The starting design is a 76-residue minibinder that rests mainly through its second helix on the target, arsenate reductase.

Target sequence: MTAITIYHNPACGTSRNTLALIRNSGTEPTVILYLETPPSRDELKKLITDMGISVRALLRKNTEPYEQLGLAEDRFSDDELLDAMLAHPILINRPVVVTPLGTKLCRPSEVVLDILPDPQKGAFTKEDGEQVTDEHGNRISR

Starting design: QKLTPELLEEMKQALKKFILKNIKNGDSEHELLFDYLFDDVMENFHMYAGVGLPLEDEKKARKELKKFYDEEMAKQ

A model of the two together, with the target as the first chain:
């Protein structure tokens, strides 16, 4: 059984397409609705470390807390940014996917293909009609 | 909840606000990608309305907003 976790926002098209790509590989992931059940501080730090990105790189910029807290200013430590994300989970960019092969912020959705252990079971098309894999499950290279 | 011309116009103004704000903040080209901004516009509507658009209305909105995005980016 392949253990896959997605930190999911169902209101986000990128998050929905990513979840569908995981399912098209034959695995039902653990779905965490992180706006309702946010990660702990330690879990969030581990996710960021495992993704190999900066804390600031995980921030969503087009959110009310980002504007109201002035997070664009170059005056916040990583701990202060983490505090903001924990206080306002909407600030956490999405989706984050964890598999045995790695952890990635899957934006765009097809980034998830780099860490799925099983191949796509066939053609996959995003909600907007963009085709990602062909009928054999092979990624359509661009 | 249905996609009305009034709602589409509101979404266009929200998208424009995000484009201009991200440019003024020196945001990277990656953060200005239409798919990312569209996600933000749809999520804000979902939060406001308590329910998302039907999938066919979301597809229609995406097409119209992409056209608007291309026009706005050409001005920058």
């Amino acid at each position: 059984m392949t253990a896959i976790t997605i930190y999911h926002n169902p209101a986000c098209g990128t998050s929905r397409n990513t979840l569908a790509l995981i399912r098209n590989s034959g695995t039902e992931p653990t779905v965490i609705l992180y706006l309702e059940t946010p990660p702990s501080r330690d879990e969030l730090k581990k996710l960021i470390t495992d993704m190999g990105i900066s804390v600031r790189a995980l921030l969503r910029k087009n959110t009310e807390p980002y504007e109201q807290l002035g997070l664009a200013e170059d005056r916040f430590s990583d701990d202060e940014l983490l505090d903001a994300m924990l206080a306002h989970p909407i600030l956490i960019n999405r989706p984050v996917v964890v598999t045995p092969l790695g952890t990635k912020l899957c934006r765009p959705s097809e980034v998830v293909l780099d860490i799925l252990p099983d191949p796509q079971k066939g053609a996959f098309t995003k909600e907007d009609g963009e085709q990602v894999t062909d009928e054999h499950g092979n990624r359509i290279s661009r | 909840q249905k996609l009305t011309p009034e709602l589409l116009e509101e979404m266009k103004q929200a998208l424009k606000k995000f484009i201009l704000k991200n440019i003024k903040n020196g945001d990277s080209e990656h953060e200005l990608l239409f798919d990312y901004l569209f996600d933000d516009v749809m999520e804000n509507f979902h939060m406001y309305a308590g329910v998302g658009l039907p999938l066919e209305d979301e597809k229609k909105a995406r097409k119209e907003l992409k056209k608007f995005y291309d026009e706005e980016m050409a001005k920058q």

Structures and effects on binding are all computed predictions, not measurements.

On binder helix 2, D40 and E43 form salt bridges with target R60 and R94, while D39 pairs with target R107. Helix 1 and the following loop meet target K61, N62 and E67, and helix 3 lies against target R16, E127 and D128. The start is the first running best, and each round mutates whichever design holds that place.

## Round 1: E43N

Does the E43N variant bind the target less well than the running best? Yes, it is predicted to bind far less well.

Binder E43 bridges target R60 and R94, hydrogen-bonds to N9 and rests on A11. Asparagine is shorter and neutral, and may give up those interactions without offering a substitute. The variant cannot be placed reliably, and E43 stays.

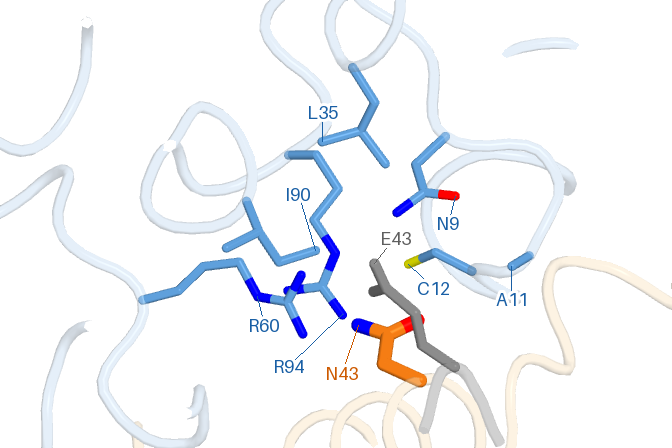
E43N beside target N9, A11, R60 and R94, with the old side chain gray, the new one orange and target residues blue. Here and below, any dashes link polar atoms that lie close in one sampled model; the text counts only contacts that most of the models share.

## Round 2: N25R

What happens to affinity when N25R is introduced into the binder? Predicted affinity rises.

On helix 1, N25 only grazes target A72. Arginine lies against target K61 and hydrogen-bonds to N62, so its extra reach probably outweighs the cost of approaching another positive residue. N25R is carried forward.

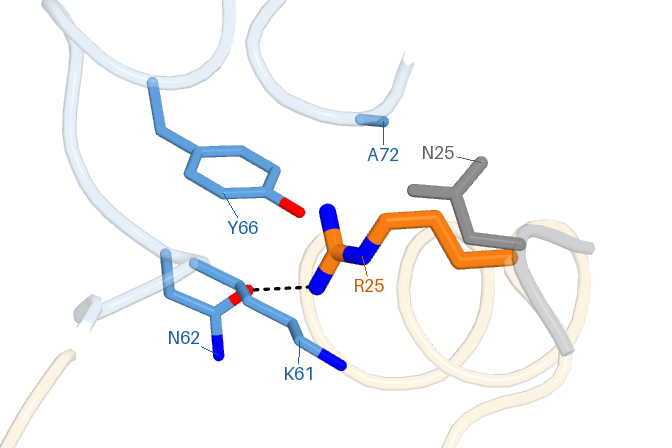
N25R with target K61, N62 and A72.

## Round 3: E43L

Does E43L make the binder–target association less stable? Yes, the modelled association is far less stable.

Leucine cannot reproduce the glutamate's bonds to target N9, R60 and R94, and its bulk may fit poorly here. No dependable binding arrangement emerges, and the mutation is dropped.

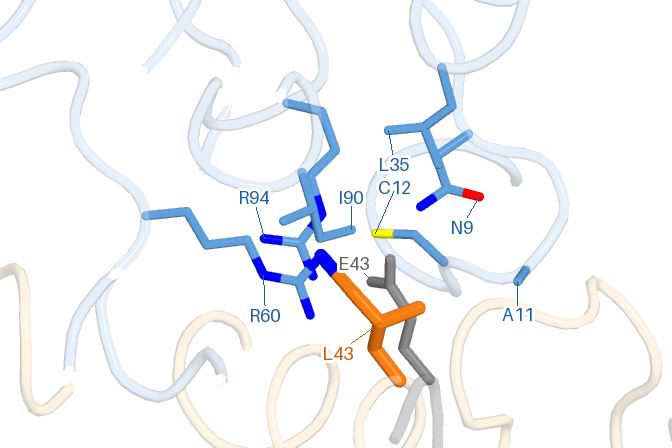
E43L with target N9, A11, R60 and R94.

## Round 4: D40L

Rank D40L against the running best: which binds more strongly? The running best, by a wide predicted margin.

Binder D40 pairs with target R60 and R94, and both touches and hydrogen-bonds to N62. Leucine brings hydrocarbon to this charged, polar patch, a likely reason the variant finds no convincing placement. D40 stays.

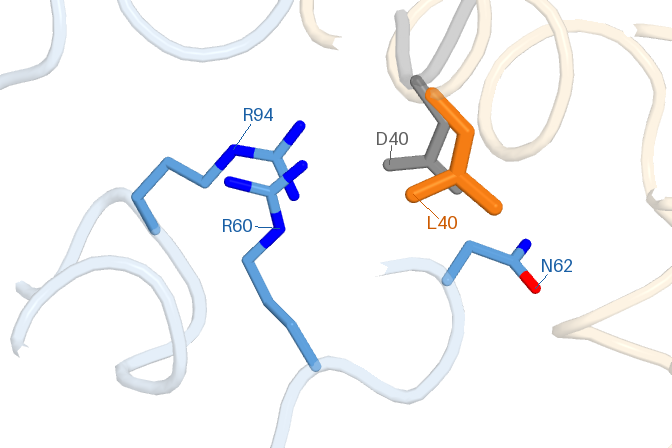
D40L with target R60, N62 and R94.

## Round 5: D39L

Is D39L predicted to be an improvement on the running best? No, it is a large step backward.

Binder D39 sits on target C12, hydrogen-bonds to T14 and pairs with R107. With leucine, the binder's position becomes uncertain, suggesting that this spot needs a compact side chain able to hydrogen-bond. D39 stays.

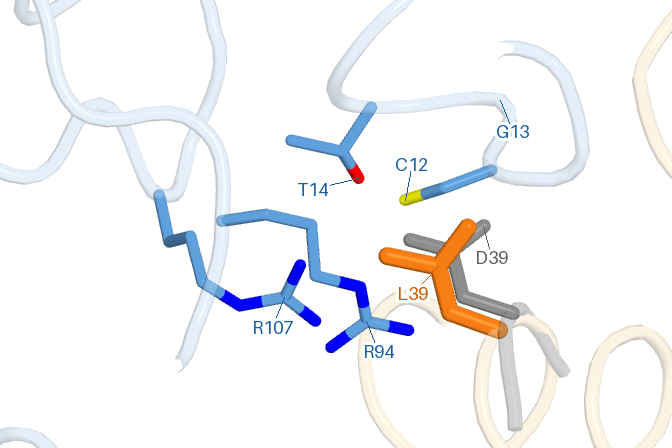
D39L with target C12, T14 and R107.

## Round 6: R25H

Does R25H retain, exceed or fall short of the binding of the running best? It is computed to fall far short.

Histidine settles against target A72, giving up the arginine's contacts with K61 and N62. It is probably too short to supply support that this design depends on. R25 stays.

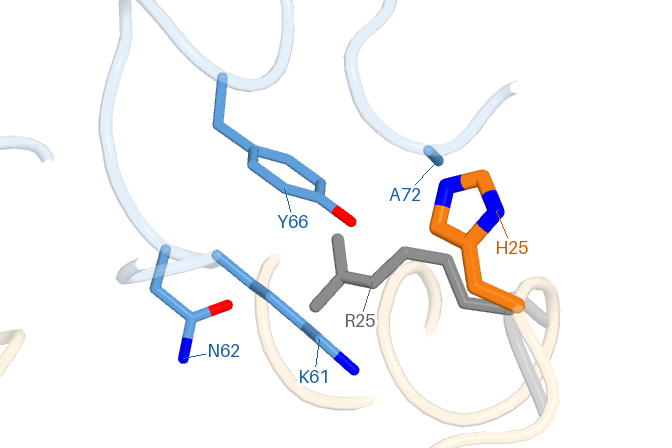
R25H with target K61, N62 and A72.

## Round 7: K59L

Does the K59L variant bind less well than the running best? No, it is expected to bind better.

On helix 3, K59 only brushes target E127, making little use of its charge. Leucine nestles against target D128, and that closer fit may explain the gain. K59L is kept.

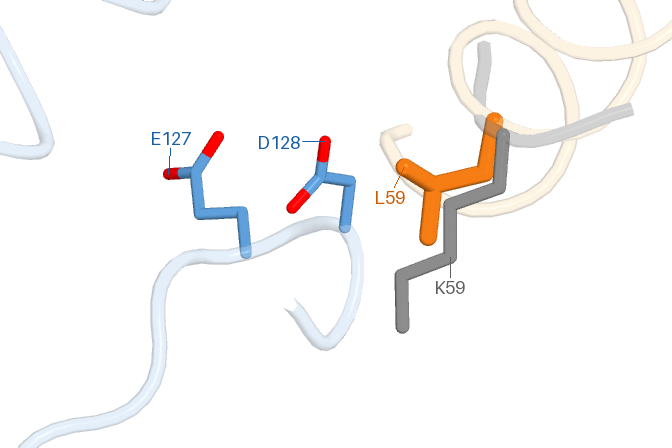
K59L with target E127 and D128.

## Round 8: E43R

What happens to affinity when the binder carries E43R? Predicted affinity falls sharply.

Arginine replaces the acidic partner of target R60 and R94 with a long, positive side chain, which probably repels and crowds them. The complex has no trustworthy geometry, and the mutation is dropped.

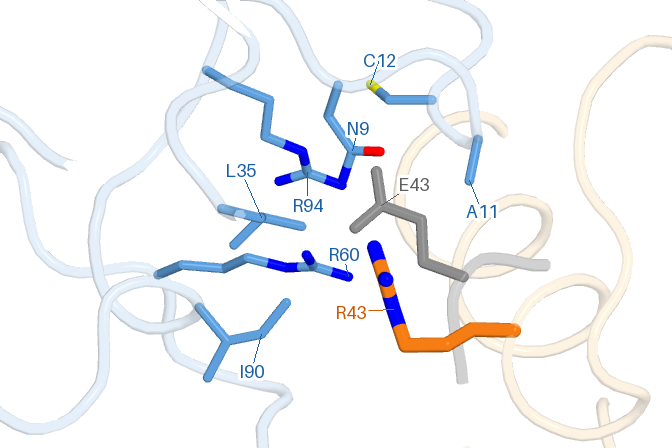
E43R with target N9, R60 and R94.

## Round 9: M47Y

Does M47Y make the association less stable? No, the modelled association becomes more stable.

On helix 2, M47 touches target I90, whereas tyrosine spans both L35 and I90. The broad ring plausibly covers this hydrophobic patch better. Binder N44 and Y48 also gain hydrogen bonds to the target backbone at N62 and E64, respectively. M47Y is carried forward.

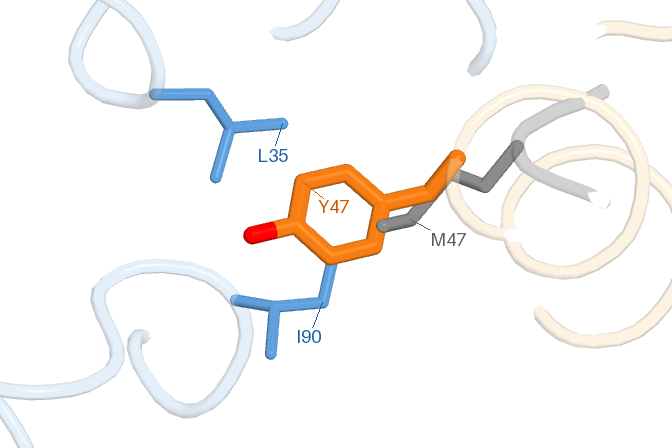
M47Y with target L35 and I90.

## Round 10: Y47H

Which binds more strongly, Y47H or the running best? The running best is predicted to be stronger.

Histidine loses the tyrosine's hold on target L35 and I90 and finds no lasting replacement. A smaller, more polar ring seems ill suited to those greasy side chains. Y47 stays.

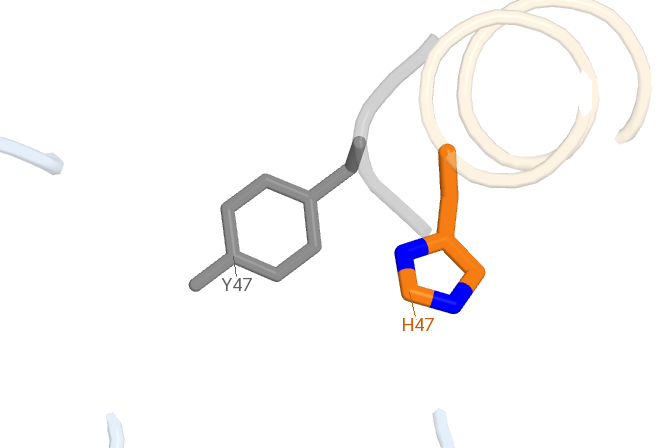
Close-up of Y47H on the binder.

## Round 11: E43V

Is E43V predicted to improve on the running best? Yes, it is an improvement.

Valine surrenders the bonds to target N9, R60 and R94 but remains against A11 and C12. Binder N44 gains a hydrogen bond to target R60, and binder D35 is no longer near the like charge of target D128.

A compact nonpolar residue may fit where polar asparagine and larger leucine or arginine do not. Those were tried before Y47 was present, however, so the surrounding design may matter too. E43V is kept.

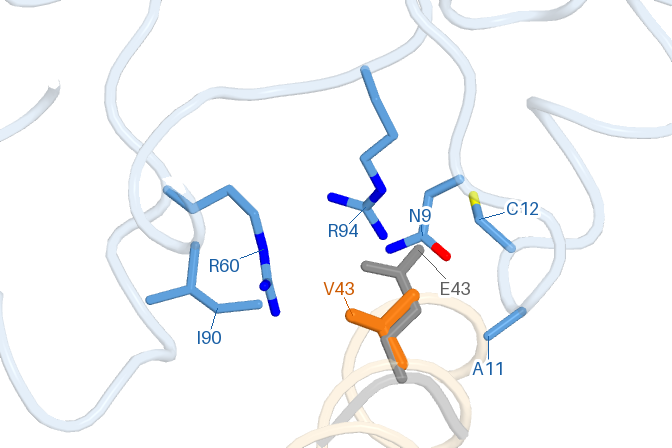
E43V with target A11, C12, R60 and R94.

## Round 12: K17Y, N22S and L33S

Does the variant with K17Y, N22S and L33S retain, exceed or fall short of the running best's binding? It is computed to exceed it.

Binder K17 has no regular partner, while Y17 leans on target E67 and hydrogen-bonds to it. N22S removes a faint touch with target N62, and position 33 makes no lasting contact either way.

Elsewhere, binder H30 gains packing and a backbone hydrogen bond with target R107, while binder Y36 moves its hydrogen bond from that backbone to target N93. No single mutation can be credited, and all three are carried forward.

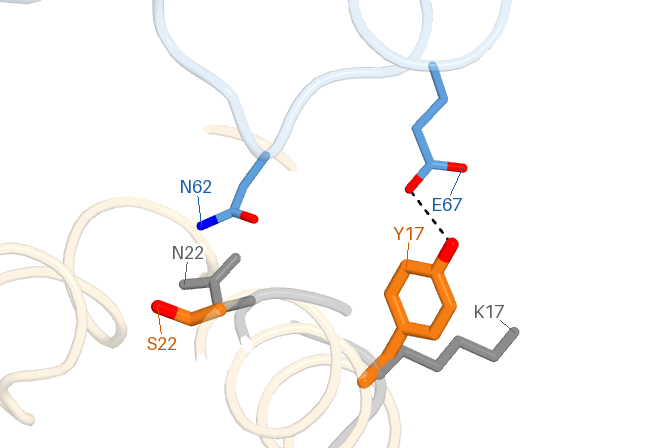
K17Y and N22S with target N62 and E67.

## Round 13: R25H

On this design, does R25H bind less well than the running best? No, it is predicted to bind about as well.

The arginine's contacts with target K61 and N62 disappear again, but now binder K21 hydrogen-bonds to target N62 and the K61 backbone. That compensation may explain the contrast with round 6. R25 stays.

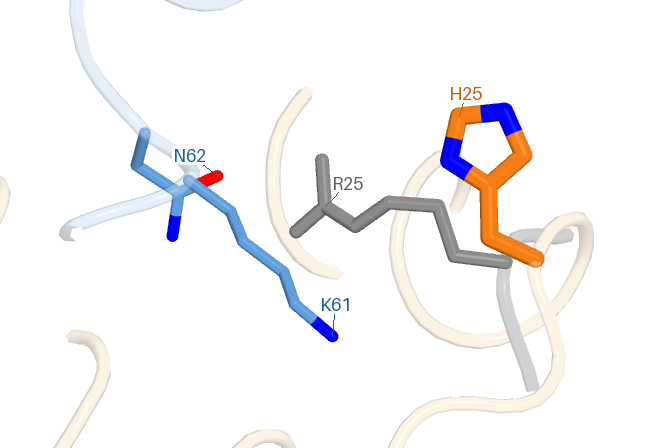
R25H with target K61 and N62.

## Round 14: H30D

What happens to affinity when H30D is introduced? Predicted affinity holds roughly steady.

In the binder loop, H30 lies against target R107 and hydrogen-bonds to its backbone, and aspartate does neither. Binder D35 also ceases to sit near target E130, so relief of repulsion may offset the loss. H30 stays.

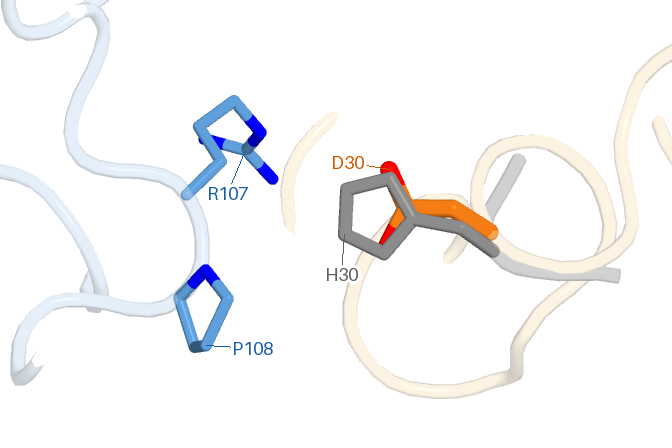
H30D with target R107 and P108.

## Round 15: Y36S

Does Y36S make the association less stable? No, computed stability is about the same.

On helix 2, Y36 hydrogen-bonds to target N93 and rests on R107, which the much smaller serine scarcely reaches. The contacts do not explain why this loss costs so little. Y36 stays.

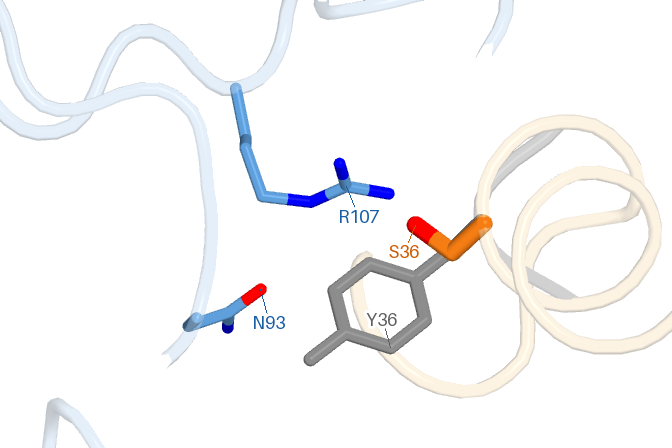
Y36S with target N93 and R107.

## Round 16: E31Y

Rank E31Y against the running best: which binds more strongly? Neither, as the predictions look about equivalent.

Binder E31 forms a salt bridge with target K61, whereas tyrosine only skims A57 and K61. Binder D27 also pairs with that lysine, which may make this loop bridge dispensable. E31 stays.

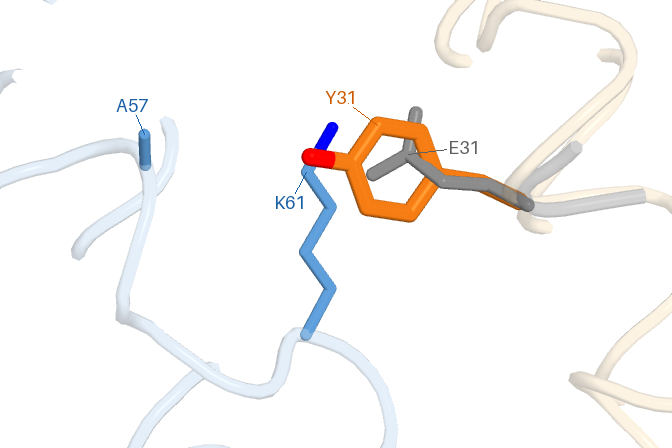
E31Y with target A57 and K61.

## Round 17: D39N

Is D39N predicted to be an improvement on the running best? No, it is roughly equal.

Asparagine loses the salt bridge to target R107 but keeps the contacts with C12 and T14, and adds backbone-mediated hydrogen bonds with G13 and R94. Set beside D39L, tried on an earlier design, this suggests that size and hydrogen bonding matter more here than charge. D39 stays.

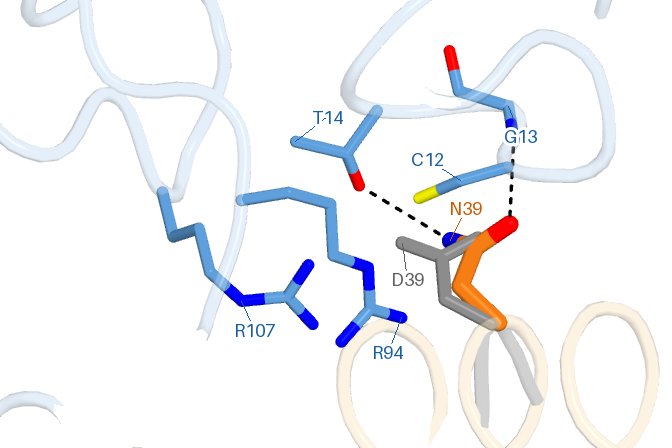
D39N with target C12, G13, T14, R94 and R107.

## Round 18: F18T

Does F18T retain, exceed or fall short of the running best's binding? It is expected to retain it.

From helix 1, both phenylalanine and threonine rest against target N62, so an aromatic ring appears unnecessary. F18 stays.

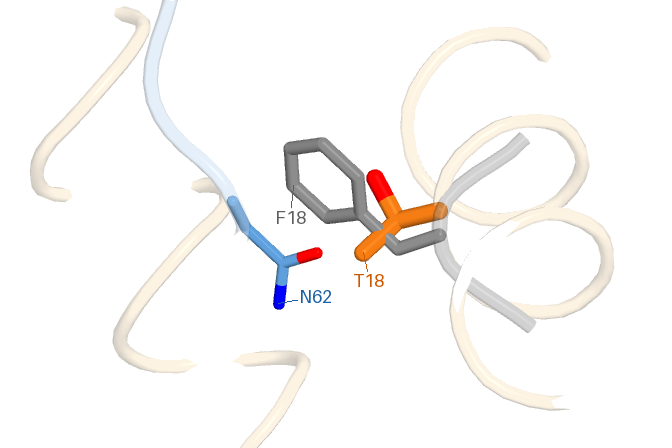
F18T with target N62.

## What the target wants

The overall best is the round 12 design, which carries K17Y, N22S, N25R, L33S, E43V, M47Y and K59L. It is predicted to bind far better than the start, with a confidently modelled interface.

Final design: QKLTPELLEEMKQALKYFILKSIKRGDSEHELSFDYLFDDVMVNFHYYAGVGLPLEDELKARKELKKFYDEEMAKQ

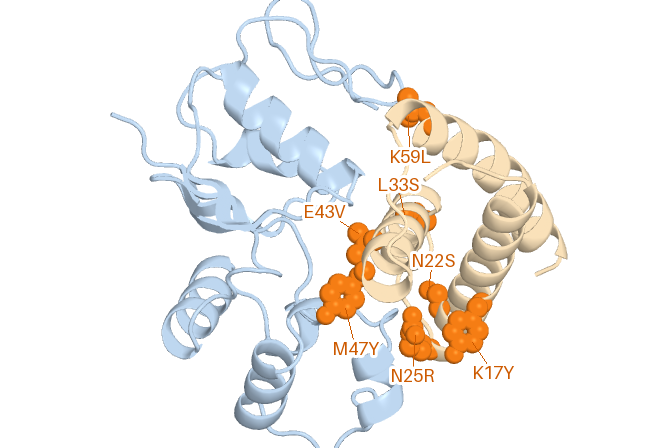
The final complex, with the target pale blue, the binder pale orange and side chains that differ from the start as orange spheres.

The predictions favor an interface centered on binder helix 2. Position 40 suits an acid facing target R60 and R94, and position 39 a compact hydrogen-bonding residue beside target C12 and T14. Tyrosine at 47 covers target L35 and I90, and with it present, valine at 43 is preferred to glutamate against target A11 and C12.

On the flanks, they favor leucine at 59 against target D128 and arginine at 25 reaching target K61 and N62, although the arginine matters less in the final design. Y17, facing target E67, is favored as part of a group with S22 and S33. Binder positions 18, 30, 31 and 36 each tolerate the one substitution tried.

The predictions argue against leucine at 39 or 40, histidine at 47, and asparagine, leucine or arginine at 43. Any of these judgments may depend on the neighboring residues, as the two outcomes of R25H show.